# Designing an antibody against a mycobacterial quinone reductase

An arginine on a strand, immediately following another arginine, is the landmark of this site on the F420H(2)-dependent quinone reductase of Mycobacteriaceae. The binder is an antibody Fv. Every structure and binding effect described here is computed, and none is measured.

Target sequence: MSSAVVTPELLLVSTGAKTGRRRTTPLTYFTDGDRAVVVASNYGGSRHPAWYYNVLANPRVTISAGGYTGTFVGHEASGAERDRLWNLAKSFIPSYADYERLAGGRTIPVLTFTETD

Starting design: VH: EVKLLESGPGLVAPSESLSITCTISGFSVDSGALSWIRQPPGKGLEWLGVIYGDDDADFNSLFKSRLSITRDNSKSQVFLEMDSLQTDDTAMYYCAKQKDTEPMAYWGQGTSVTVSS VL: EIVMTQSPKFMSTSIGDRVNITCKATQNIRIAITWYQQKPGQSPQALIFLATLRSTGVPARFTGSGSGTDFTLTINNVKSEDLADYFCLQDNDDSDTFGSGTKLEIK

Predicted starting complex, target first:
Amino acid sequence: MSSAVVTPELLLVSTGAKTGRRRTTPLTYFTDGDRAVVVASNYGGSRHPAWYYNVLANPRVTISAGGYTGTFVGHEASGAERDRLWNLAKSFIPSYADYERLAGGRTIPVLTFTETD
Amino acid sequence: EVKLLESGPGLVAPSESLSITCTISGFSVDSGALSWIRQPPGKGLEWLGVIYGDDDADFNSLFKSRLSITRDNSKSQVFLEMDSLQTDDTAMYYCAKQKDTEPMAYWGQGTSVTVSS
Amino acid sequence: EIVMTQSPKFMSTSIGDRVNITCKATQNIRIAITWYQQKPGQSPQALIFLATLRSTGVPARFTGSGSGTDFTLTINNVKSEDLADYFCLQDNDDSDTFGSGTKLEIK
Repeated sequence: MSSAVVTPELLLVSTGAKTGRRRTTPLTYFTDGDRAVVVASNYGGSRHPAWYYNVLANPRVTISAGGYTGTFVGHEASGAERDRLWNLAKSFIPSYADYERLAGGRTIPVLTFTETD
Repeated sequence: EVKLLESGPGLVAPSESLSITCTISGFSVDSGALSWIRQPPGKGLEWLGVIYGDDDADFNSLFKSRLSITRDNSKSQVFLEMDSLQTDDTAMYYCAKQKDTEPMAYWGQGTSVTVSS
Repeated sequence: EIVMTQSPKFMSTSIGDRVNITCKATQNIRIAITWYQQKPGQSPQALIFLATLRSTGVPARFTGSGSGTDFTLTINNVKSEDLADYFCLQDNDDSDTFGSGTKLEIK
């Protein structure tokens, strides 16, 4: 299929919080300035996805997108920044509003990734 | 600085067992994977297996029935044991440690093992 | 099992040249390839991981490329200290596989 990408994806390469096992996870993302932004929606599931915990424990990750690969540091957005980025995420990907309802009381984390050397 | 040092018996008689110790030193504590690799004289690199932070291990299927990898965290040591050695098990044996998402980023100097009567 | 076919086995080159070494995987390994350099009498040292990222301290003249099944290590402006064996490694699954190696000699 050679159509334009409907939702852009990156490959997140993270390391297991305790095990050190390397994990590759394809994730939908958008950009905000020079940062990549990914939400930990887990399709509205009641628990955060495993990659979220991996990034919190081991924030230095590798991201590959569109033929580019680099080293990034992940950070969980909070407060007004989290809310702004979450609203941007919903404007780009309307299904996230459905995931928000399905998540119940779980606040969906929003993570930013900044490239480092 | 992370440093790795292999220590082994040097000479082993055929049909006997091999035990090699990888001692890890440095002030950085990293739960990344530790791998064992060997190199027969004049030949290429041969992956033997890996141990993870939760003590789970994976092995090259060609050697799986003869290998054991264990760890003693109190001594910062990982152990490779191999049974039923034959002359074609003569090789340089290395341990190598993962750094973040980089596999086998740190290597020891290797220890030479000769299997001969 | 994933097999890594590395070529060439042997290459003779001149200082200042550009060298390409290739590895081909029997299965899609995404970007899970690492390149190692082993100088005579030494342990292997990491050069490139996850297809394109240089390991710490590796000069910019070493570059990696490819994704999926076809991967290349490129050495630009070859120097005398580049005399070594070069190996690729795939670690896409629970069983890692090295390529057979490339011996690089400098004329």

Binder residues carry HC (heavy chain) or LC (light chain), and residues without a chain label belong to the target. Numbering runs sequentially along each chain shown, not by an antibody convention.

At the start, the landmark arginine, R22, forms a salt bridge with LC D91. Its neighbour R21 pairs with HC D56, HC D58 and LC D94, while R60 pairs with HC D100. HC T101, LC L50 and LC L53 rest on a strand surface that includes V13 and T62. Each new design is built from, and compared with, the best so far, called the working design.

## LC D91S

What happens when this CDR-L3 aspartate becomes serine?

Prediction: Computed binding is about the same, so the starting design stays. Serine gives up the salt bridge and only grazes R22, and HC T101 loses its backbone hydrogen bond to that arginine. However, HC Q98 now hydrogen-bonds to R22 and joins HC P103 in packing against it, which may compensate.

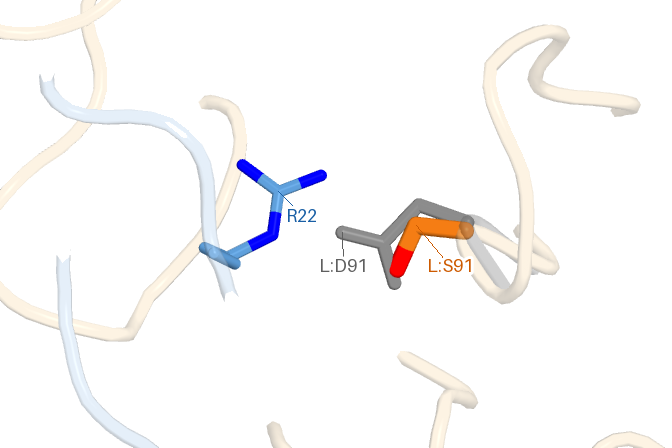
LC D91S beside R22, with the old side chain gray, the new one orange and target residues blue. Throughout, dashed lines are the polar contacts of just the one model drawn; only those that persist from model to model count as bonds in the text.

## HC T101R

How does arginine compare with threonine at this CDR-H3 position?

Prediction: The design scores far below the start and is dropped. Threonine packs against V13 and R22, hydrogen-bonds to T62 and makes a backbone hydrogen bond to R22. With arginine, no reliable bound arrangement emerges. A long, positive side chain probably fits poorly in a snug spot near R22 and R60.

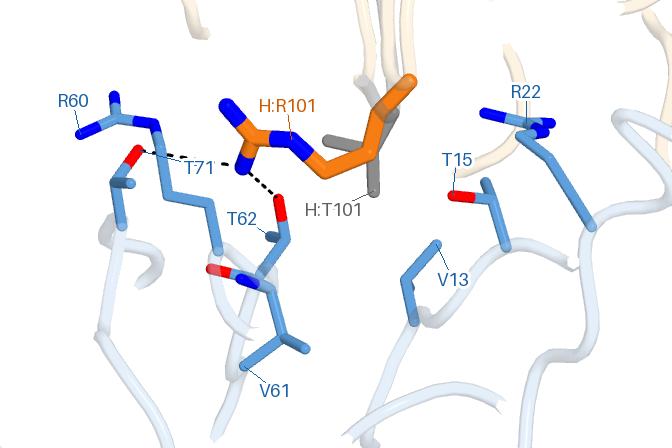
HC T101R with V13, T15, R22, R60, V61, T62 and T71.

## LC A32W

What follows from putting tryptophan in place of this CDR-L1 alanine?

Prediction: Predicted binding is far weaker, and the start is retained. Alanine only brushes R22, and the tryptophan design cannot be placed on the target with confidence. A slight contact need not mean spare room: the large ring may crowd R22 or the neighbouring antibody loops.

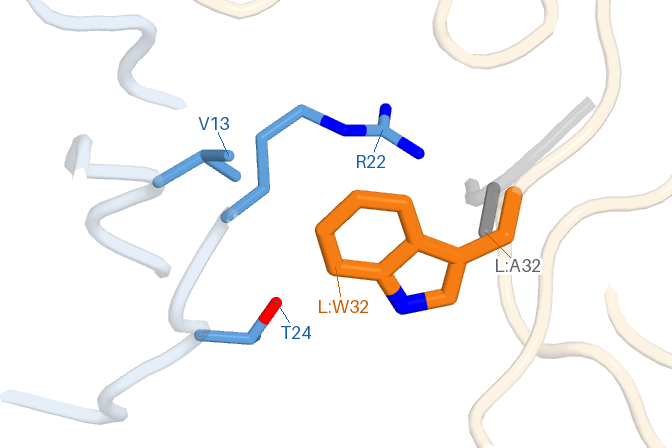
LC A32W with V13, R22 and T24.

## LC L50D

What is the effect of exchanging this CDR-L2 leucine for aspartate?

Prediction: Computed binding goes up, and this becomes the working design. Leucine packs against V13 and T62. Aspartate gives up the V13 contact here but still packs on T62, hydrogen-bonds to it and forms a salt bridge with R22. LC D91 also gains packing against R22. The likely lesson is that a seemingly hydrophobic spot can favor a carboxylate when a positive charge and a hydroxyl are both within reach.

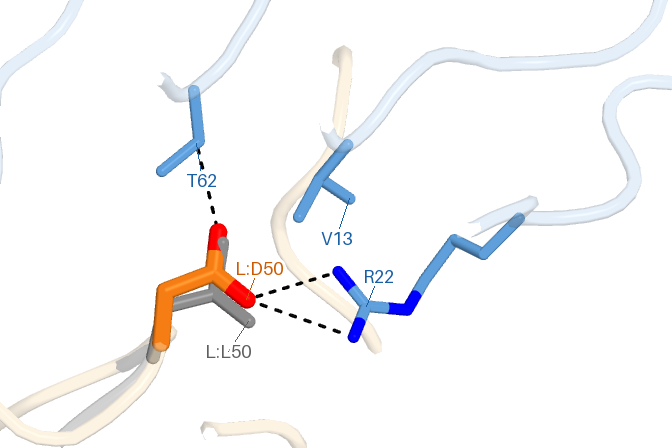
LC L50D with V13, R22 and T62.

## HC D56Y

How does tyrosine fare in place of this CDR-H2 aspartate?

Prediction: It scores below the working design and is set aside. The salt bridge to R21 disappears, and tyrosine finds no lasting target contact. HC D58 loses its bridge to R21 too. HC D100 gains a backbone hydrogen bond to T15, apparently too little to offset the lost charge pairing.

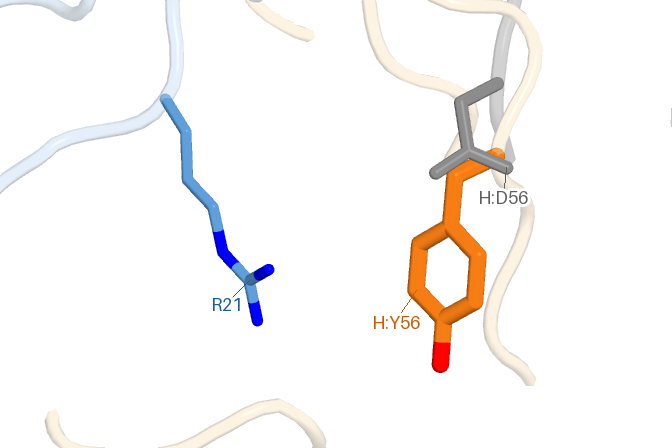
HC D56Y beside R21.

## LC I31P

What does proline do at this CDR-L1 position?

Prediction: Computed binding falls sharply, so isoleucine stays. Isoleucine packs against V13, whereas the proline design has no dependable binding geometry. Proline restricts the backbone and removes its amide hydrogen, so it may distort the loop as well as sacrifice hydrophobic contact.

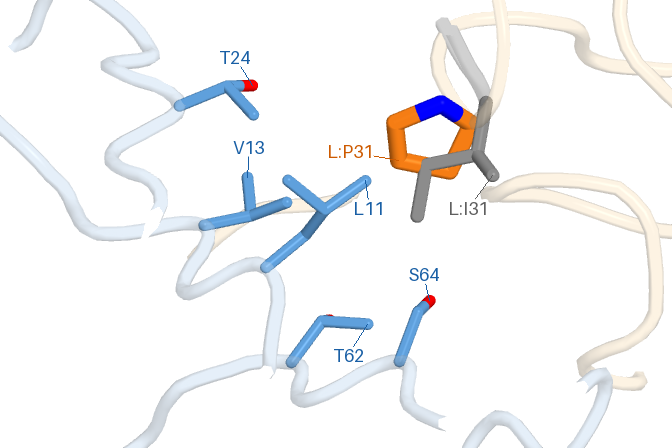
LC I31P with L11, V13, T24, T62 and S64.

## HC D56E + LC L53F

What happens with glutamate in CDR-H2 and phenylalanine in CDR-L2?

Prediction: Predicted binding is much weaker, and neither mutation is kept. Beforehand, HC D56 pairs with R21 and LC L53 lies against T62, T69 and G70. Afterwards, the complex cannot be modelled confidently. Both mutations preserve general chemical character while adding size, which could upset a close fit, but their effects cannot be separated.

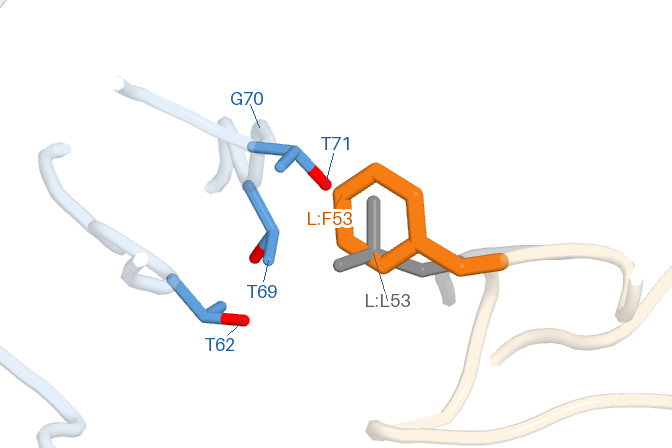
LC L53F with T62, T69, G70 and T71.

## HC D58T

How does the design respond to threonine at this CDR-H2 position?

Prediction: It scores about level with the working design, which stays in place. The salt bridge to R21 goes, and threonine makes no steady target contact, while HC Q98 gains packing on R22. This aspartate appears more dispensable than HC D56, perhaps because that neighbour can still pair with R21.

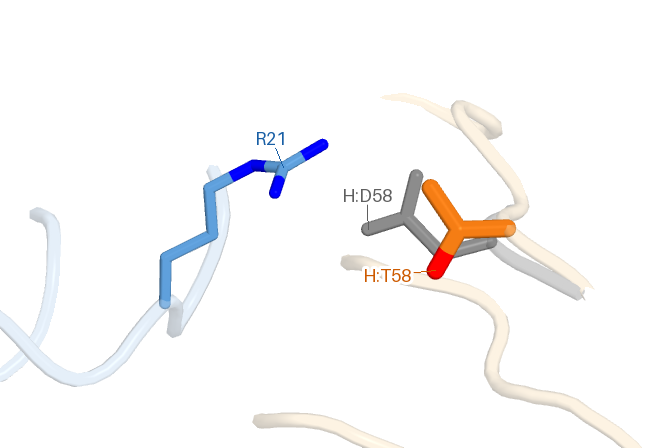
HC D58T beside R21.

## HC D100S + HC T101A

What results from shortening these adjacent CDR-H3 side chains?

Prediction: Computed binding drops steeply, and the pair is discarded. HC S100 loses the packing and salt bridge with R60, making a backbone hydrogen bond to T15 instead. HC A101 keeps the backbone hydrogen bond to R22 but loses the threonine's packing on V13 and V61 and its hydrogen bond to T62. LC R30 gains contact with L11. The side-chain losses probably outweigh what remains, though neither mutation can be blamed individually.

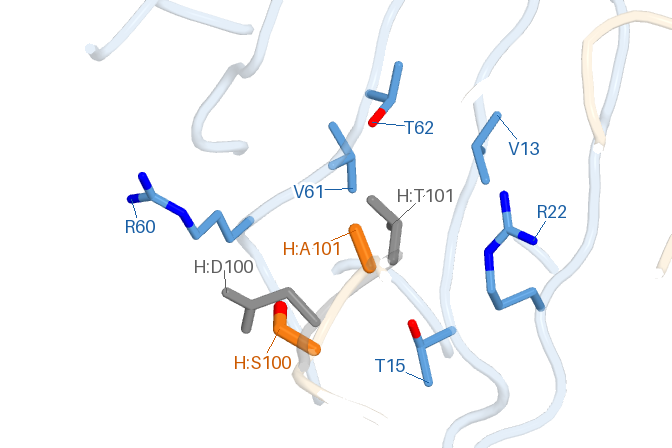
HC D100S + HC T101A with V13, T15, R22, R60, V61 and T62.

## LC L53S

How does serine compare with this CDR-L2 leucine?

Prediction: The design scores far below the working design, so leucine remains. Leucine covers T62, T69 and G70, and with serine no trustworthy complex is found. Glycine has no side chain to shield the strand, leaving a surface that a medium-sized hydrophobic group can lie against. Serine is probably too small and polar for that role.

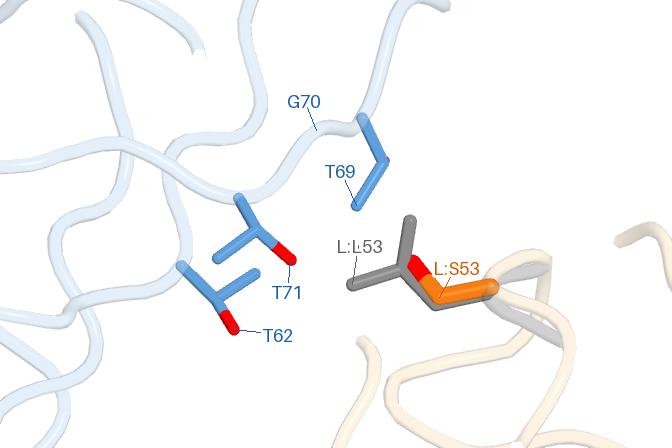
LC L53S, laid onto the earlier design's pose, with T62, T69, G70 and T71.

## HC G32E + HC Y52L

What do glutamate in CDR-H1 and leucine in CDR-H2 do together?

Prediction: Predicted binding is weaker, and both mutations are left behind. HC E32 only skims G20, as the glycine does. HC L52 keeps the tyrosine's packing on R21 but loses T19, and HC D56 loses its salt bridge to R21. HC Q98 gains packing on R22, and HC D100 a backbone hydrogen bond to T15. A looser hold around R21 could explain the decline, but either mutation might contribute.

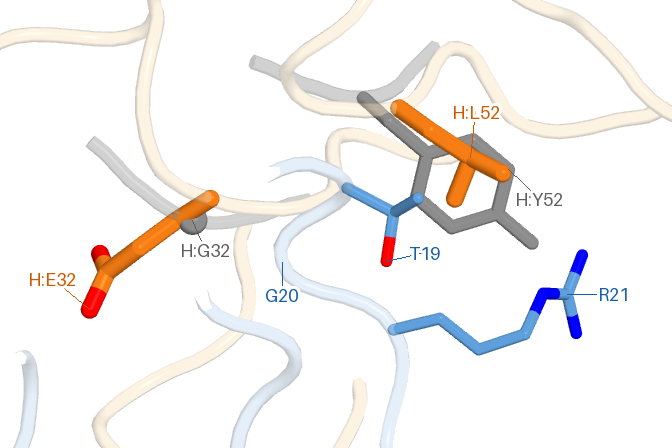
HC G32E + HC Y52L with T19, G20 and R21.

## HC G32R

What happens when the same glycine becomes arginine?

Prediction: Computed binding goes down, and the working design is unchanged. Where glycine merely grazes G20, arginine packs on T15 and hydrogen-bonds to N58. HC D100 also gains a backbone hydrogen bond to T15. These added contacts do not explain the decline. Since the design with glutamate here also scores lower, the loop may prefer glycine's small size or flexibility.

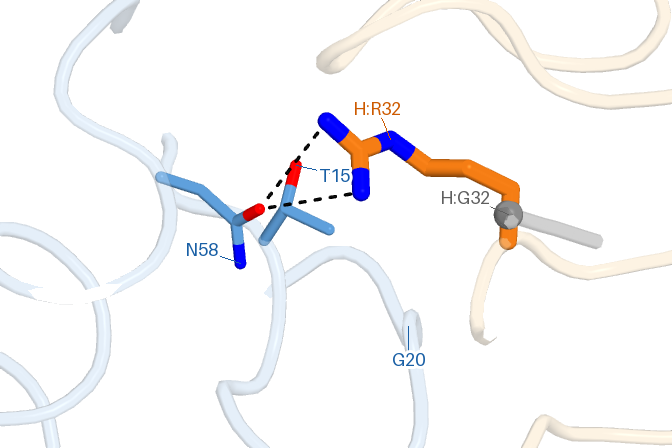
HC G32R with T15, G20 and N58.

## HC D100E + LC N92E

What is the effect of placing glutamate in both CDR-H3 and CDR-L3?

Prediction: Predicted binding is stronger, and both mutations enter the working design. HC E100 retains the packing and salt bridge with R60 and adds a backbone hydrogen bond to T15. LC position 92 has no steady target contact before or after. Elsewhere, HC Q98 gains packing on R22 as LC D91 loses it, and LC R30 packs on L11. Longer reach toward R60 or extra negative charge near a basic site may help, but neither mutation is tested alone.

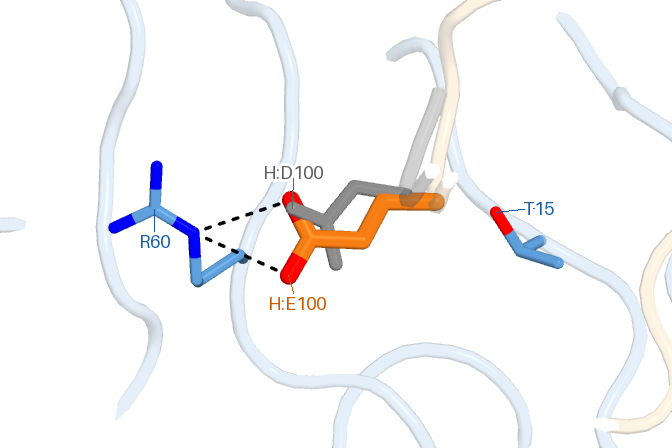
HC D100E with T15 and R60.

## LC D50E

How does glutamate compare with aspartate at this CDR-L2 position?

Prediction: It scores below the working design, so aspartate is retained. Glutamate keeps the salt bridge to R22 and packs on V13 and T62, but the hydrogen bond to T62 is lost. Leucine lacks that bond too, suggesting that aspartate has the length and chemistry to engage R22 and the T62 hydroxyl together.

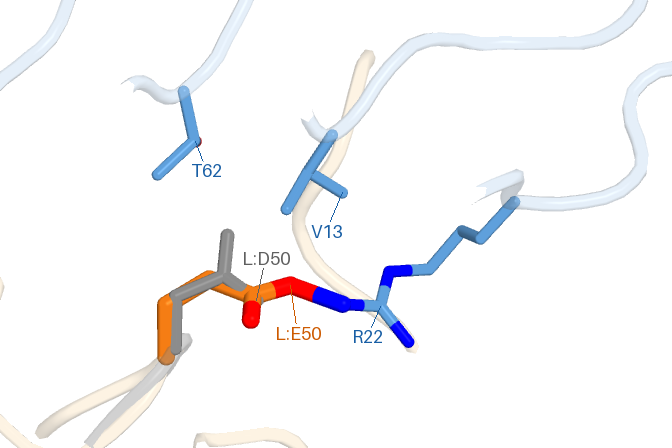
LC D50E with V13, R22 and T62.

## HC D54E

What does the same lengthening do at this CDR-H2 position?

Prediction: Computed binding is essentially unchanged, and the mutation is not carried forward. Aspartate packs on T19, while glutamate packs on K18 without forming a salt bridge. One loop contact seems simply to replace another.

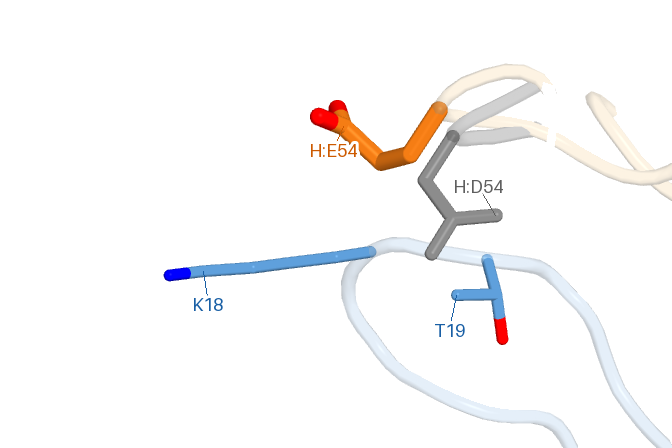
HC D54E with K18 and T19.

## LC T52A

What follows from replacing this CDR-L2 threonine with alanine?

Prediction: The design scores above the working design and replaces it. Both side chains make only glancing contact with T69. Elsewhere, LC I31 gains packing on V13, and HC T101 loses packing on S14. The local contacts do not explain the gain, which may reflect a small shift in how the loops settle.

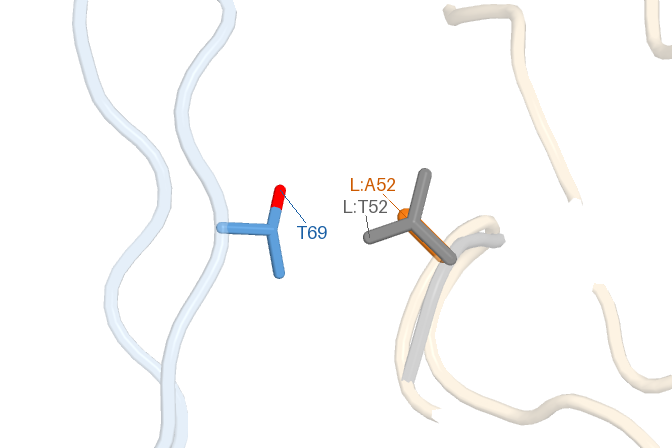
LC T52A beside T69.

## What the target wants from a binder

The best design overall carries HC D100E + LC L50D + LC T52A + LC N92E. Its predicted binding is far stronger than that of the start, and its interface is modelled with confidence.

Final design: VH: EVKLLESGPGLVAPSESLSITCTISGFSVDSGALSWIRQPPGKGLEWLGVIYGDDDADFNSLFKSRLSITRDNSKSQVFLEMDSLQTDDTAMYYCAKQKETEPMAYWGQGTSVTVSS VL: EIVMTQSPKFMSTSIGDRVNITCKATQNIRIAITWYQQKPGQSPQALIFDAALRSTGVPARFTGSGSGTDFTLTINNVKSEDLADYFCLQDEDDSDTFGSGTKLEIK

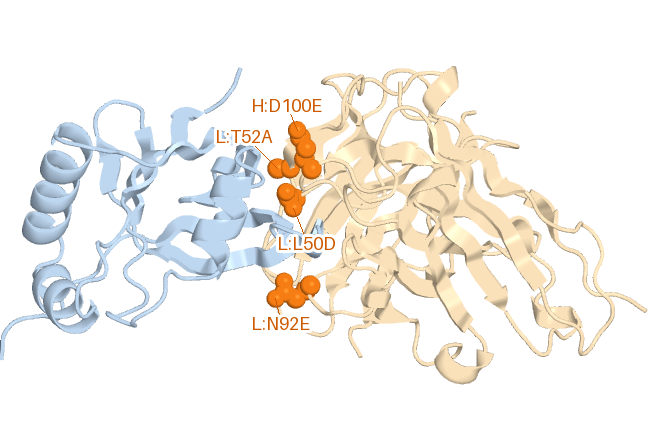
The whole final complex, with the target pale blue, the binder pale orange and side chains that differ from the start as orange spheres.

The predictions favor acidic side chains facing the target's arginines: aspartate at LC 50 for R22 and T62, aspartate at HC 56 for R21, and an acid at HC 100 for R60. Glutamate fills that last role in the best design, accompanied by LC E92. Salt bridges differ in value, since LC D91S and HC D58T each remove one with little computed effect.

Around these charges, the models favor a close fit: threonine at HC 101 against V13 and T62, isoleucine at LC 31 against L11 and V13, and leucine at LC 53 over T62, T69 and G70. HC Y52 packs on T19 and R21, while HC G53 and HC Q98 hydrogen-bond to the backbone of T19 and G20, respectively. Small residues are preferred at HC 32, LC 32 and LC 52.

The predictions argue against arginine at HC 101 or HC 32, tryptophan at LC 32, proline at LC 31, serine at LC 53, tyrosine at HC 56 and glutamate at LC 50, as well as shortening HC 100 and HC 101 together.